The target is a DUF2294 family protein from Thermoleophilia.

Target sequence: MTRELERIQGGELLAAISNAMVRLRKEHAGKGPTEAKTYWAGDDMLIVLMGGGYTAAEETLYQEGRGDTVRHSRQAFQDVLEGRMREIIGDMTRREVVAFMSASHQSPDLALEVFVLAPTESDSPTTARDQTSPEG

Starting nanobody, numbered sequentially rather than by an antibody scheme: QVQLVESGGGLVQAGGSLRLSCGASGTDFKILGAGWYRQASGKQRELVASIGYDGITKYADSVKGRFTISRDNAKNTVYLQMNSLKPEDTAVYYCKALLVNDDSIDFYWGQGTQVTVSS

Co-folded model of the target and the binder:
Amino acid sequence: MTRELERIQGGELLAAISNAMVRLRKEHAGKGPTEAKTYWAGDDMLIVLMGGGYTAAEETLYQEGRGDTVRHSRQAFQDVLEGRMREIIGDMTRREVVAFMSASHQSPDLALEVFVLAPTESDSPTTARDQTSPEG
Amino acid sequence: QVQLVESGGGLVQAGGSLRLSCGASGTDFKILGAGWYRQASGKQRELVASIGYDGITKYADSVKGRFTISRDNAKNTVYLQMNSLKPEDTAVYYCKALLVNDDSIDFYWGQGTQVTVSS
């Protein structure tokens, strides 16, 4: 029961993040991904995987053997949107985004966004920490 | 045209309470996250309280224990309960919210509501 409730609650946030990322891409590219899913990796990392979002221009470039141009263009587009994506994730989670990483894959069409979040102020795993060497 | 609408500001004596509301009424936008900011005359706008999608909250140190942010998803509304008000809480209070609909997502500001705390 408790595990199912935690998955359902986490699923609502994760689904909302997926939808937010789809809407952001649709707003700026005119077409959004047809599939999106968001995962927690441990306690402090969010992974968003999206697919099915080629624009007509990208499809033409890909079919003409210019997949490298599509990949380069998508990397630049991700760089332009990084600030907005970090703001959205920070606002929805109320956690600091300390790093953003992205990648894209051609055939199948996949885009990956990774958000590394600052740890919560609860228990920090510390294998070498003792009272003579504190960190703030 | 989407607009955030604040209400609940006014004049109150020190030690009193006010409840601010912020909604995006009359629109298909949903609030994904929100915050209350304030700007006293001659100062920069500062964050007072914020609330995320799952209800996780954060507060400025100056208002912790006195102010409470909450949300009602069914009413698509965010609230700021302000208790034990002090003259230094006097400011224009602004709602900022992340809004989403089928086609877009962005942050929006309300027009602000004045809160004045007299001694």

All structures and outcomes here are computational predictions, and none has been confirmed by experiment.

## Variant 1

G33→F + I56→V alters a CDR1 glycine that grazes target D91 and a CDR2 isoleucine resting against target R94. The variant underperforms the starting sequence in silico by a wide margin. It has no reliable pose, so the cause is uncertain, though a phenyl ring may not fit where glycine sat.

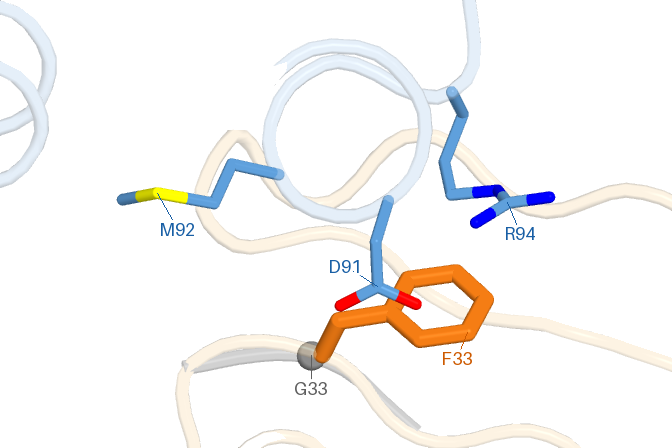
G33→F near target D91, M92 and R94, with the old side chain gray, the new one orange and target residues blue. Each close-up shows one of several predicted models, with close polar atoms joined by dashes; the discussion ignores those that don't recur across predictions.

## Variant 2

S50→W replaces a CDR2 serine that lies against target R94 and hydrogen-bonds to it. In silico, this substitution alone underperforms severely. No dependable complex emerges, plausibly because the indole needs more room than exists beside the arginine.

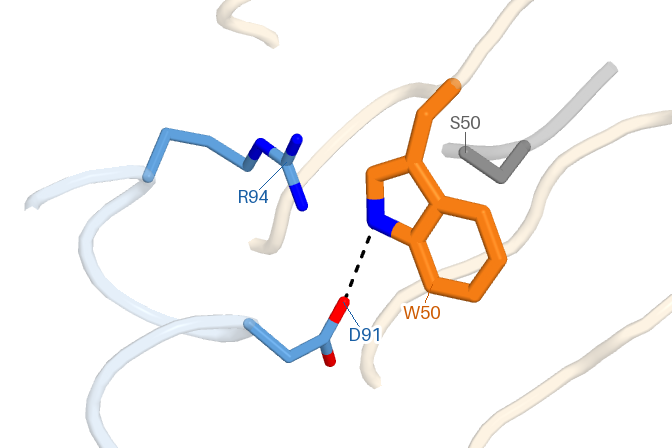
S50→W with target D91 and R94.

## Variant 3

D103→S + S104→T changes CDR3, where D103 forms a salt bridge with target K26 and S104 brushes target R23 and E27. The pair greatly underperforms in silico. Its placement is uncertain, and either the missing charge or threonine's branching could be responsible.

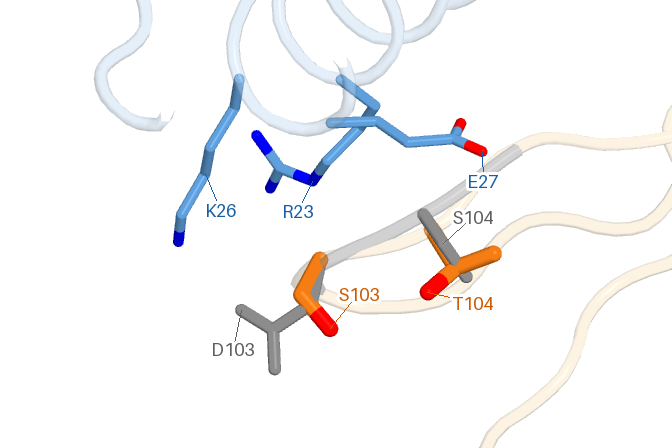
D103→S + S104→T with target R23, K26 and E27.

## Variant 4

I105→V shortens a CDR3 side chain nestled among target A20, R23, L24 and I88, at a position with a backbone hydrogen bond to target R84. The variant strongly outperforms in silico and becomes the parent sequence. Valine keeps those contacts and adds a backbone hydrogen bond to target E27, against which binder S104 now packs. The smaller hydrophobic group probably lets the loop settle closer to the helical surface.

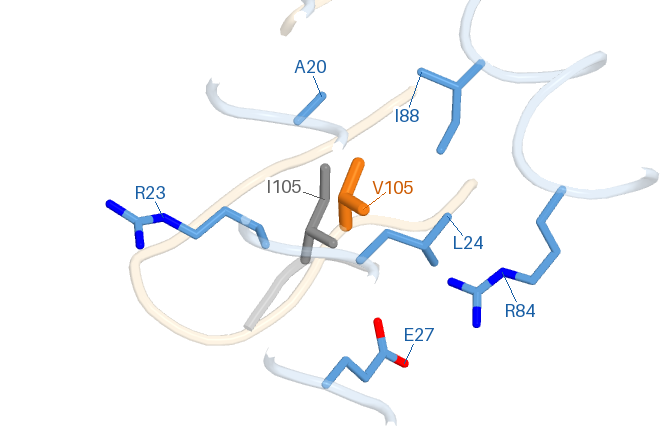
I105→V among target A20, R23, L24, E27, R84 and I88.

## Variant 5

N101→E + D103→W + S104→R + D106→W rewrites much of CDR3. In the parent sequence, N101 skims target R23, D103 pairs with target K26, S104 leans on target E27, and D106 pairs with target R84 while sitting near the like-charged E27. The result underperforms heavily in silico. No credible pose is found; the lost salt bridges and the added bulk are both possible causes.

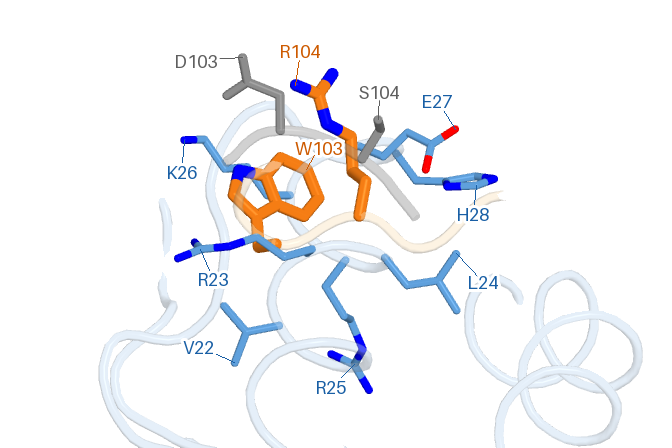
D103→W and S104→R beside target R23, K26 and E27.

## Variant 6

G33→Y + Y59→W + D102→K + F107→R spans all three loops. G33 is at the edge of target D91, Y59 has no consistent contact, D102 makes backbone hydrogen bonds to target R23 and K26, and F107 covers target E87 and D91. This combination far underperforms in silico. Without a trustworthy pose, no one substitution can be blamed, but an aromatic at binder position 33 has again accompanied a large loss.

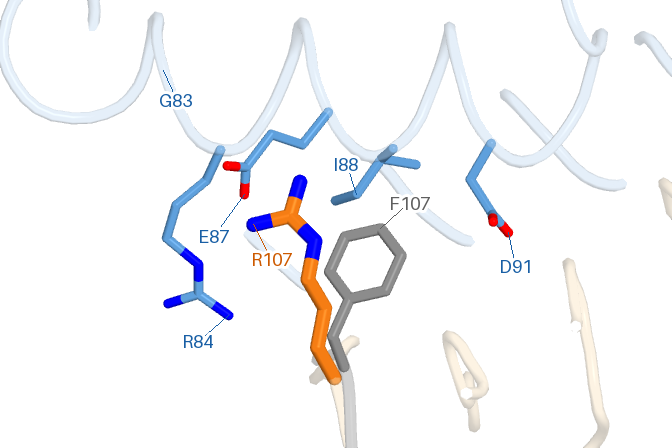
F107→R near target R84, E87, I88 and D91.

## Variant 7

I56→S + K58→E replaces two CDR2 side chains that lie against target R94. In silico, the variant underperforms substantially. S56 stays on R94 and hydrogen-bonds to the backbone of target T93, but E58 hardly reaches R94, and binder S104 loses its packing on target E27. Lysine's long aliphatic stem may serve better here than a nominally complementary charge.

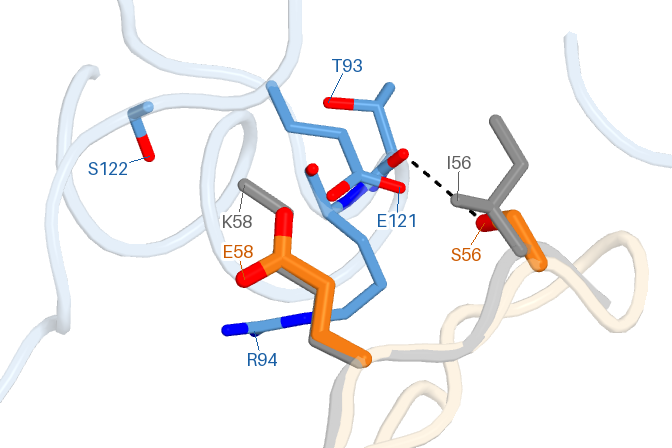
I56→S + K58→E with target T93, R94, E121 and S122.

## Variant 8

L32→F + I56→R changes the CDR1 leucine touching target M92 and the isoleucine on target R94. Together they underperform the parent sequence sharply in silico. The complex is not reliably modelled; crowding at the methionine or repulsion between arginines could explain the loss.

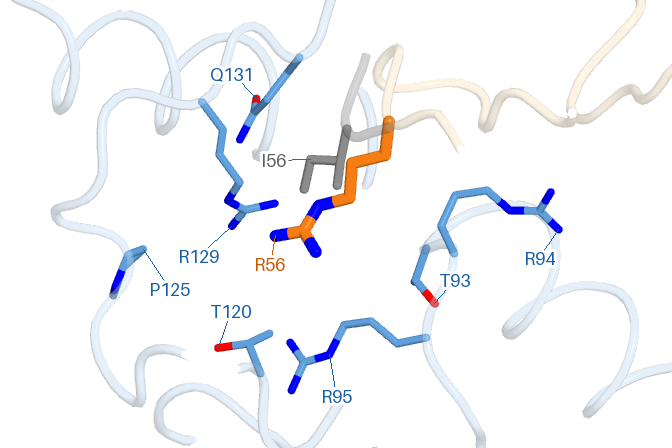
I56→R near target T93, R94 and R95.

## Variant 9

V100→I + D102→E lengthens two CDR3 residues: V100 packs against target R23, and D102 makes backbone hydrogen bonds to target R23 and K26. The variant outperforms in silico and is carried forward. E102 preserves those bonds, while I100 extends its packing to target N19 and A20. Wider coverage of the helix is a likely reason, although neither substitution is tested alone.

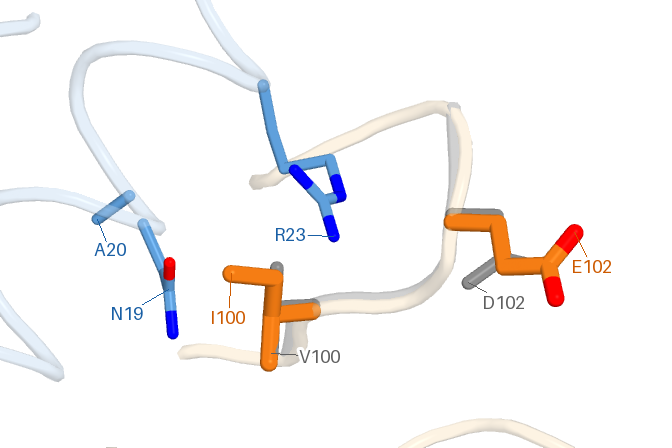
V100→I + D102→E with target N19, A20 and R23.

## Variant 10

A34→Q + S50→G + I56→A + F107→S enlarges one side chain and shrinks three. A34 only grazes target D91, S50 hydrogen-bonds to target R94, I56 rests on that same arginine, and F107 lies over target E87 and D91. Outperforming in silico, this variant becomes the new parent sequence.

The pose shifts. Q34 gains a backbone hydrogen bond with target R94, which G50 and A56 now scarcely touch. S107 hydrogen-bonds to target E87, and the unchanged binder K96 forms salt bridges with target E87 and D91, while I100 slips off target A20. Removing bulk may give the lysine access to this acidic patch, but the credit belongs to the whole set.

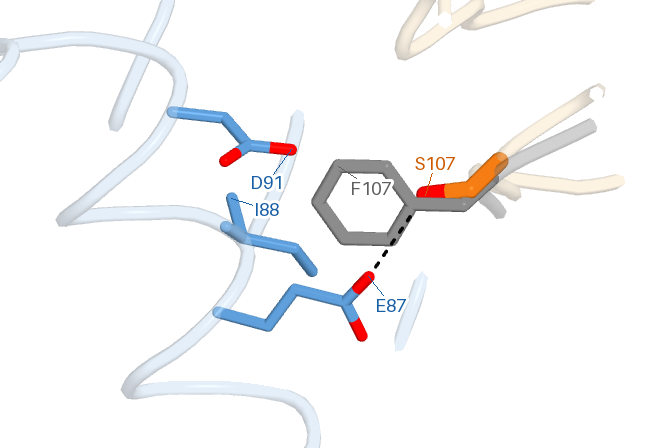
F107→S with target E87, I88 and D91.

## Variant 11

G52→R + D54→L + K96→H + L98→M affects CDR2 and CDR3. G52 lightly touches target D91, M92 and R94, and D54 brushes target L13. K96 bridges target E87 and D91, while L98 packs against target I88, D91 and M92. The variant underperforms drastically in silico and lacks a convincing pose. Histidine, shorter and mostly neutral, is unlikely to sustain the salt bridges, though the other substitutions may also contribute.

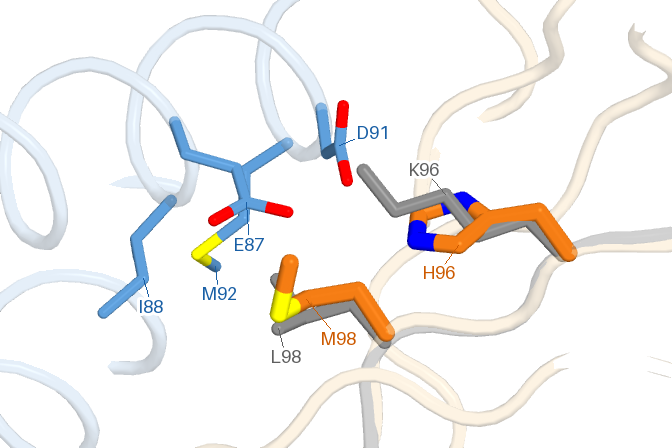
K96→H and L98→M with target E87, I88, D91 and M92.

## Variant 12

Y53→I removes a CDR2 ring that spreads over target E12, L13, A16 and M92, at a position whose backbone hydrogen-bonds to that of M92. It underperforms the parent sequence in silico. Isoleucine retains both kinds of contact with M92 but loses E12, L13 and A16, suggesting that tyrosine's reach across to that helix matters.

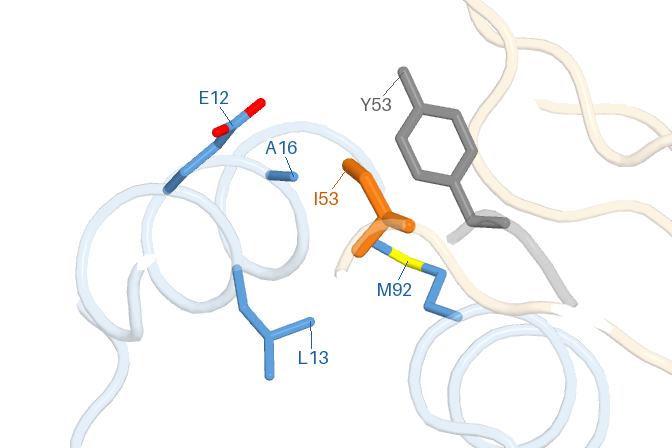
Y53→I with target E12, L13, A16 and M92.

## Variant 13

K58→D + S107→H replaces the lysine lying on target R94 and the serine hydrogen-bonded to target E87. In silico, the pair underperforms by a large margin. Yet D58 forms a salt bridge with R94, binder A56 packs there too, and H107 rests on E87 while hydrogen-bonding to target D91. Binder Q34 does lose its backbone hydrogen bond with R94, but the contacts do not readily explain so large a drop.

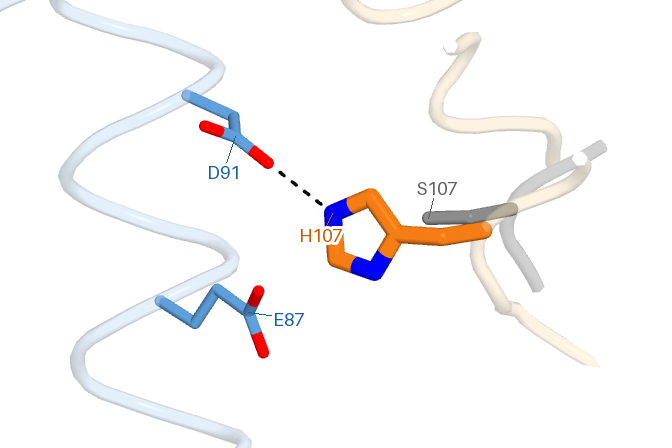
S107→H with target E87 and D91.

## Variant 14

I51→Y + G52→D enlarges adjacent CDR2 residues that both skim target D91 and R94, with G52 also near target M92. The variant underperforms badly in silico. No secure pose is obtained. Both replacements of G52 have come with large losses, so space may be tight there, although neither is isolated.

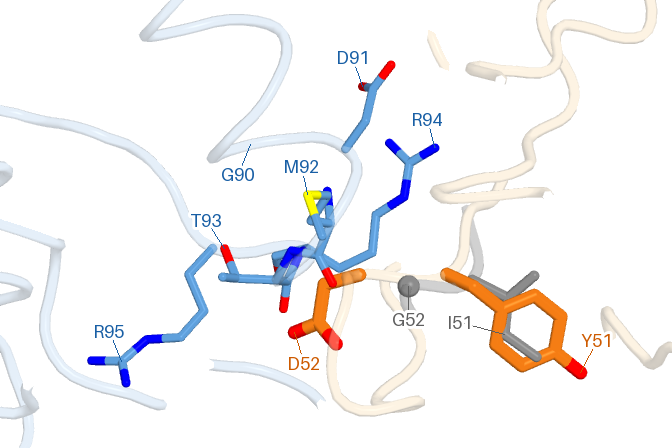
I51→Y + G52→D beside target D91, M92, T93 and R94.

## Variant 15

A56→P + S107→T changes an alanine at the fringe of target T93 and R94 and the serine bonded to target E87. The variant performs on a par with the parent sequence in silico and is not adopted. P56 remains peripheral, and T107 hydrogen-bonds to target R84 instead. Binder I100 regains target A20 and binder D103 pairs with target K26, without net benefit.

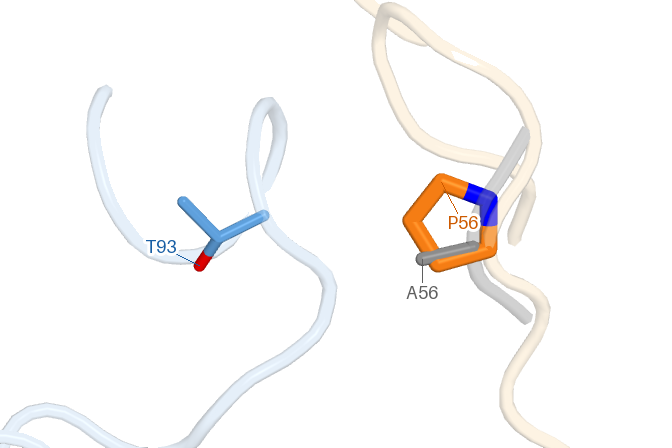
A56→P beside target T93.

## Variant 16

S104→W puts a large ring in place of the CDR3 serine packed against target E27. This variant underperforms in silico. Tryptophan only brushes target R23 and E27, although binder I100 recovers contact with target A20. A small residue probably lets this part of the loop lie closer to the target.

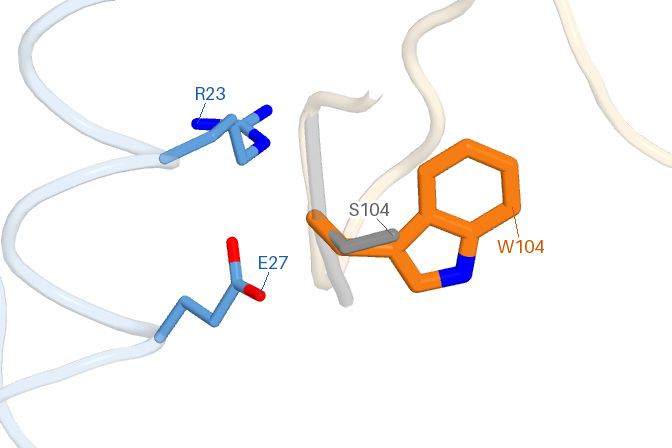
S104→W with target R23 and E27.

## Variant 17

L32→S + G35→E + Y53→I + D106→R touches each loop. L32 and Y53 both pack on target M92, with Y53 also reaching target E12, L13 and A16. G35 grazes target R94, and D106 sits near the like-charged target E27. The combination underperforms markedly in silico, with no reliable pose. Y53→I is already unfavorable alone, and losing the leucine may further uncover M92.

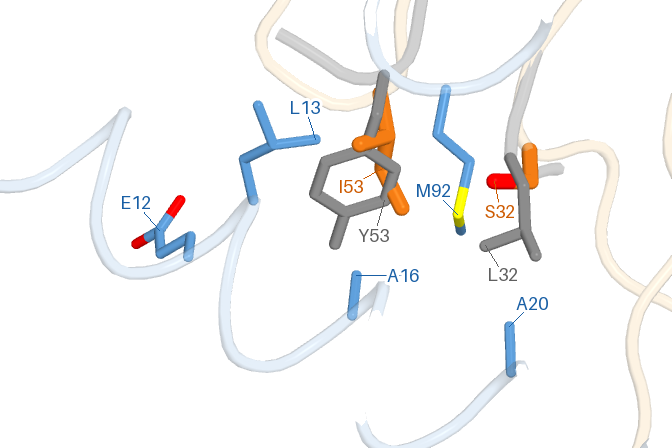
L32→S and Y53→I with target E12, L13, A16 and M92.

## Variant 18

D106→E lengthens the acidic CDR3 side chain near target E27. In silico it is about level with the parent sequence, which is retained. Binder E102 picks up a backbone hydrogen bond to target K26, but the like-charge pairing with E27 persists, which may be why little changes.

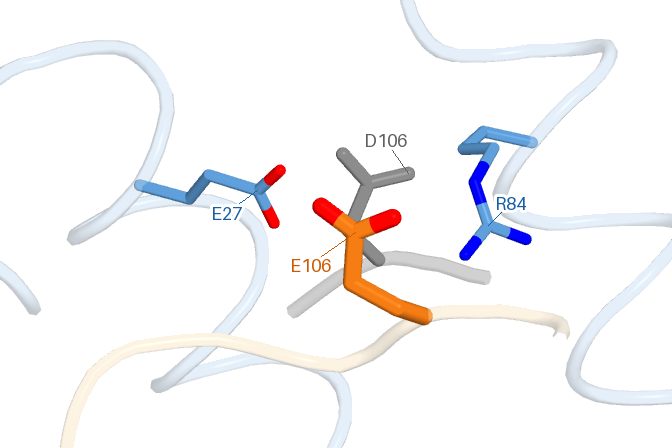
D106→E with target E27 and R84.

## What the predictions favor

The best design is variant 10, which carries A34→Q + S50→G + I56→A + V100→I + D102→E + I105→V + F107→S. It far outperforms the starting nanobody in silico, and its interface is predicted with confidence.

Final sequence: QVQLVESGGGLVQAGGSLRLSCGASGTDFKILGQGWYRQASGKQRELVAGIGYDGATKYADSVKGRFTISRDNAKNTVYLQMNSLKPEDTAVYYCKALLINEDSVDSYWGQGTQVTVSS

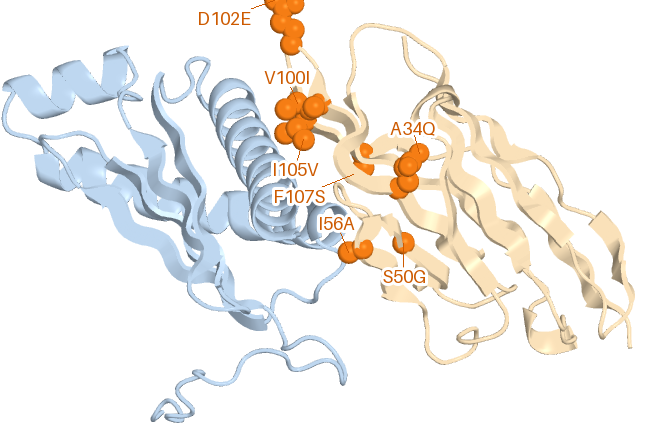
The final complex, with the target pale blue, the binder pale orange and side chains that differ from the start as orange spheres.

The predictions favor well-fitted hydrophobic side chains on the target's helices. Binder position 105 prefers valine to isoleucine against target R23, L24 and I88, and its backbone bonds to target E27 and R84. Tyrosine at binder position 53 spans target E12, L13, A16 and M92, while binder L32 and L98 also pack on M92. Binder I100 lies against target N19 and R23, and the following residues hold R23 through backbone hydrogen bonds.

The target's acidic E87 and D91 are well matched by binder K96, with a small hydroxyl side chain at position 107. Around target R94, the favored arrangement combines binder Q34 and K58 with small residues at 50 and 56, though this evidence comes from combined substitutions.

The clearest things to avoid are tryptophan at binder position 50 or 104 and trading Y53 for isoleucine. Aromatics at 33, replacements for G52 and acids at 58 are also suspect, but appear only alongside other changes. An added salt bridge or hydrogen bond does not by itself ensure better predicted binding.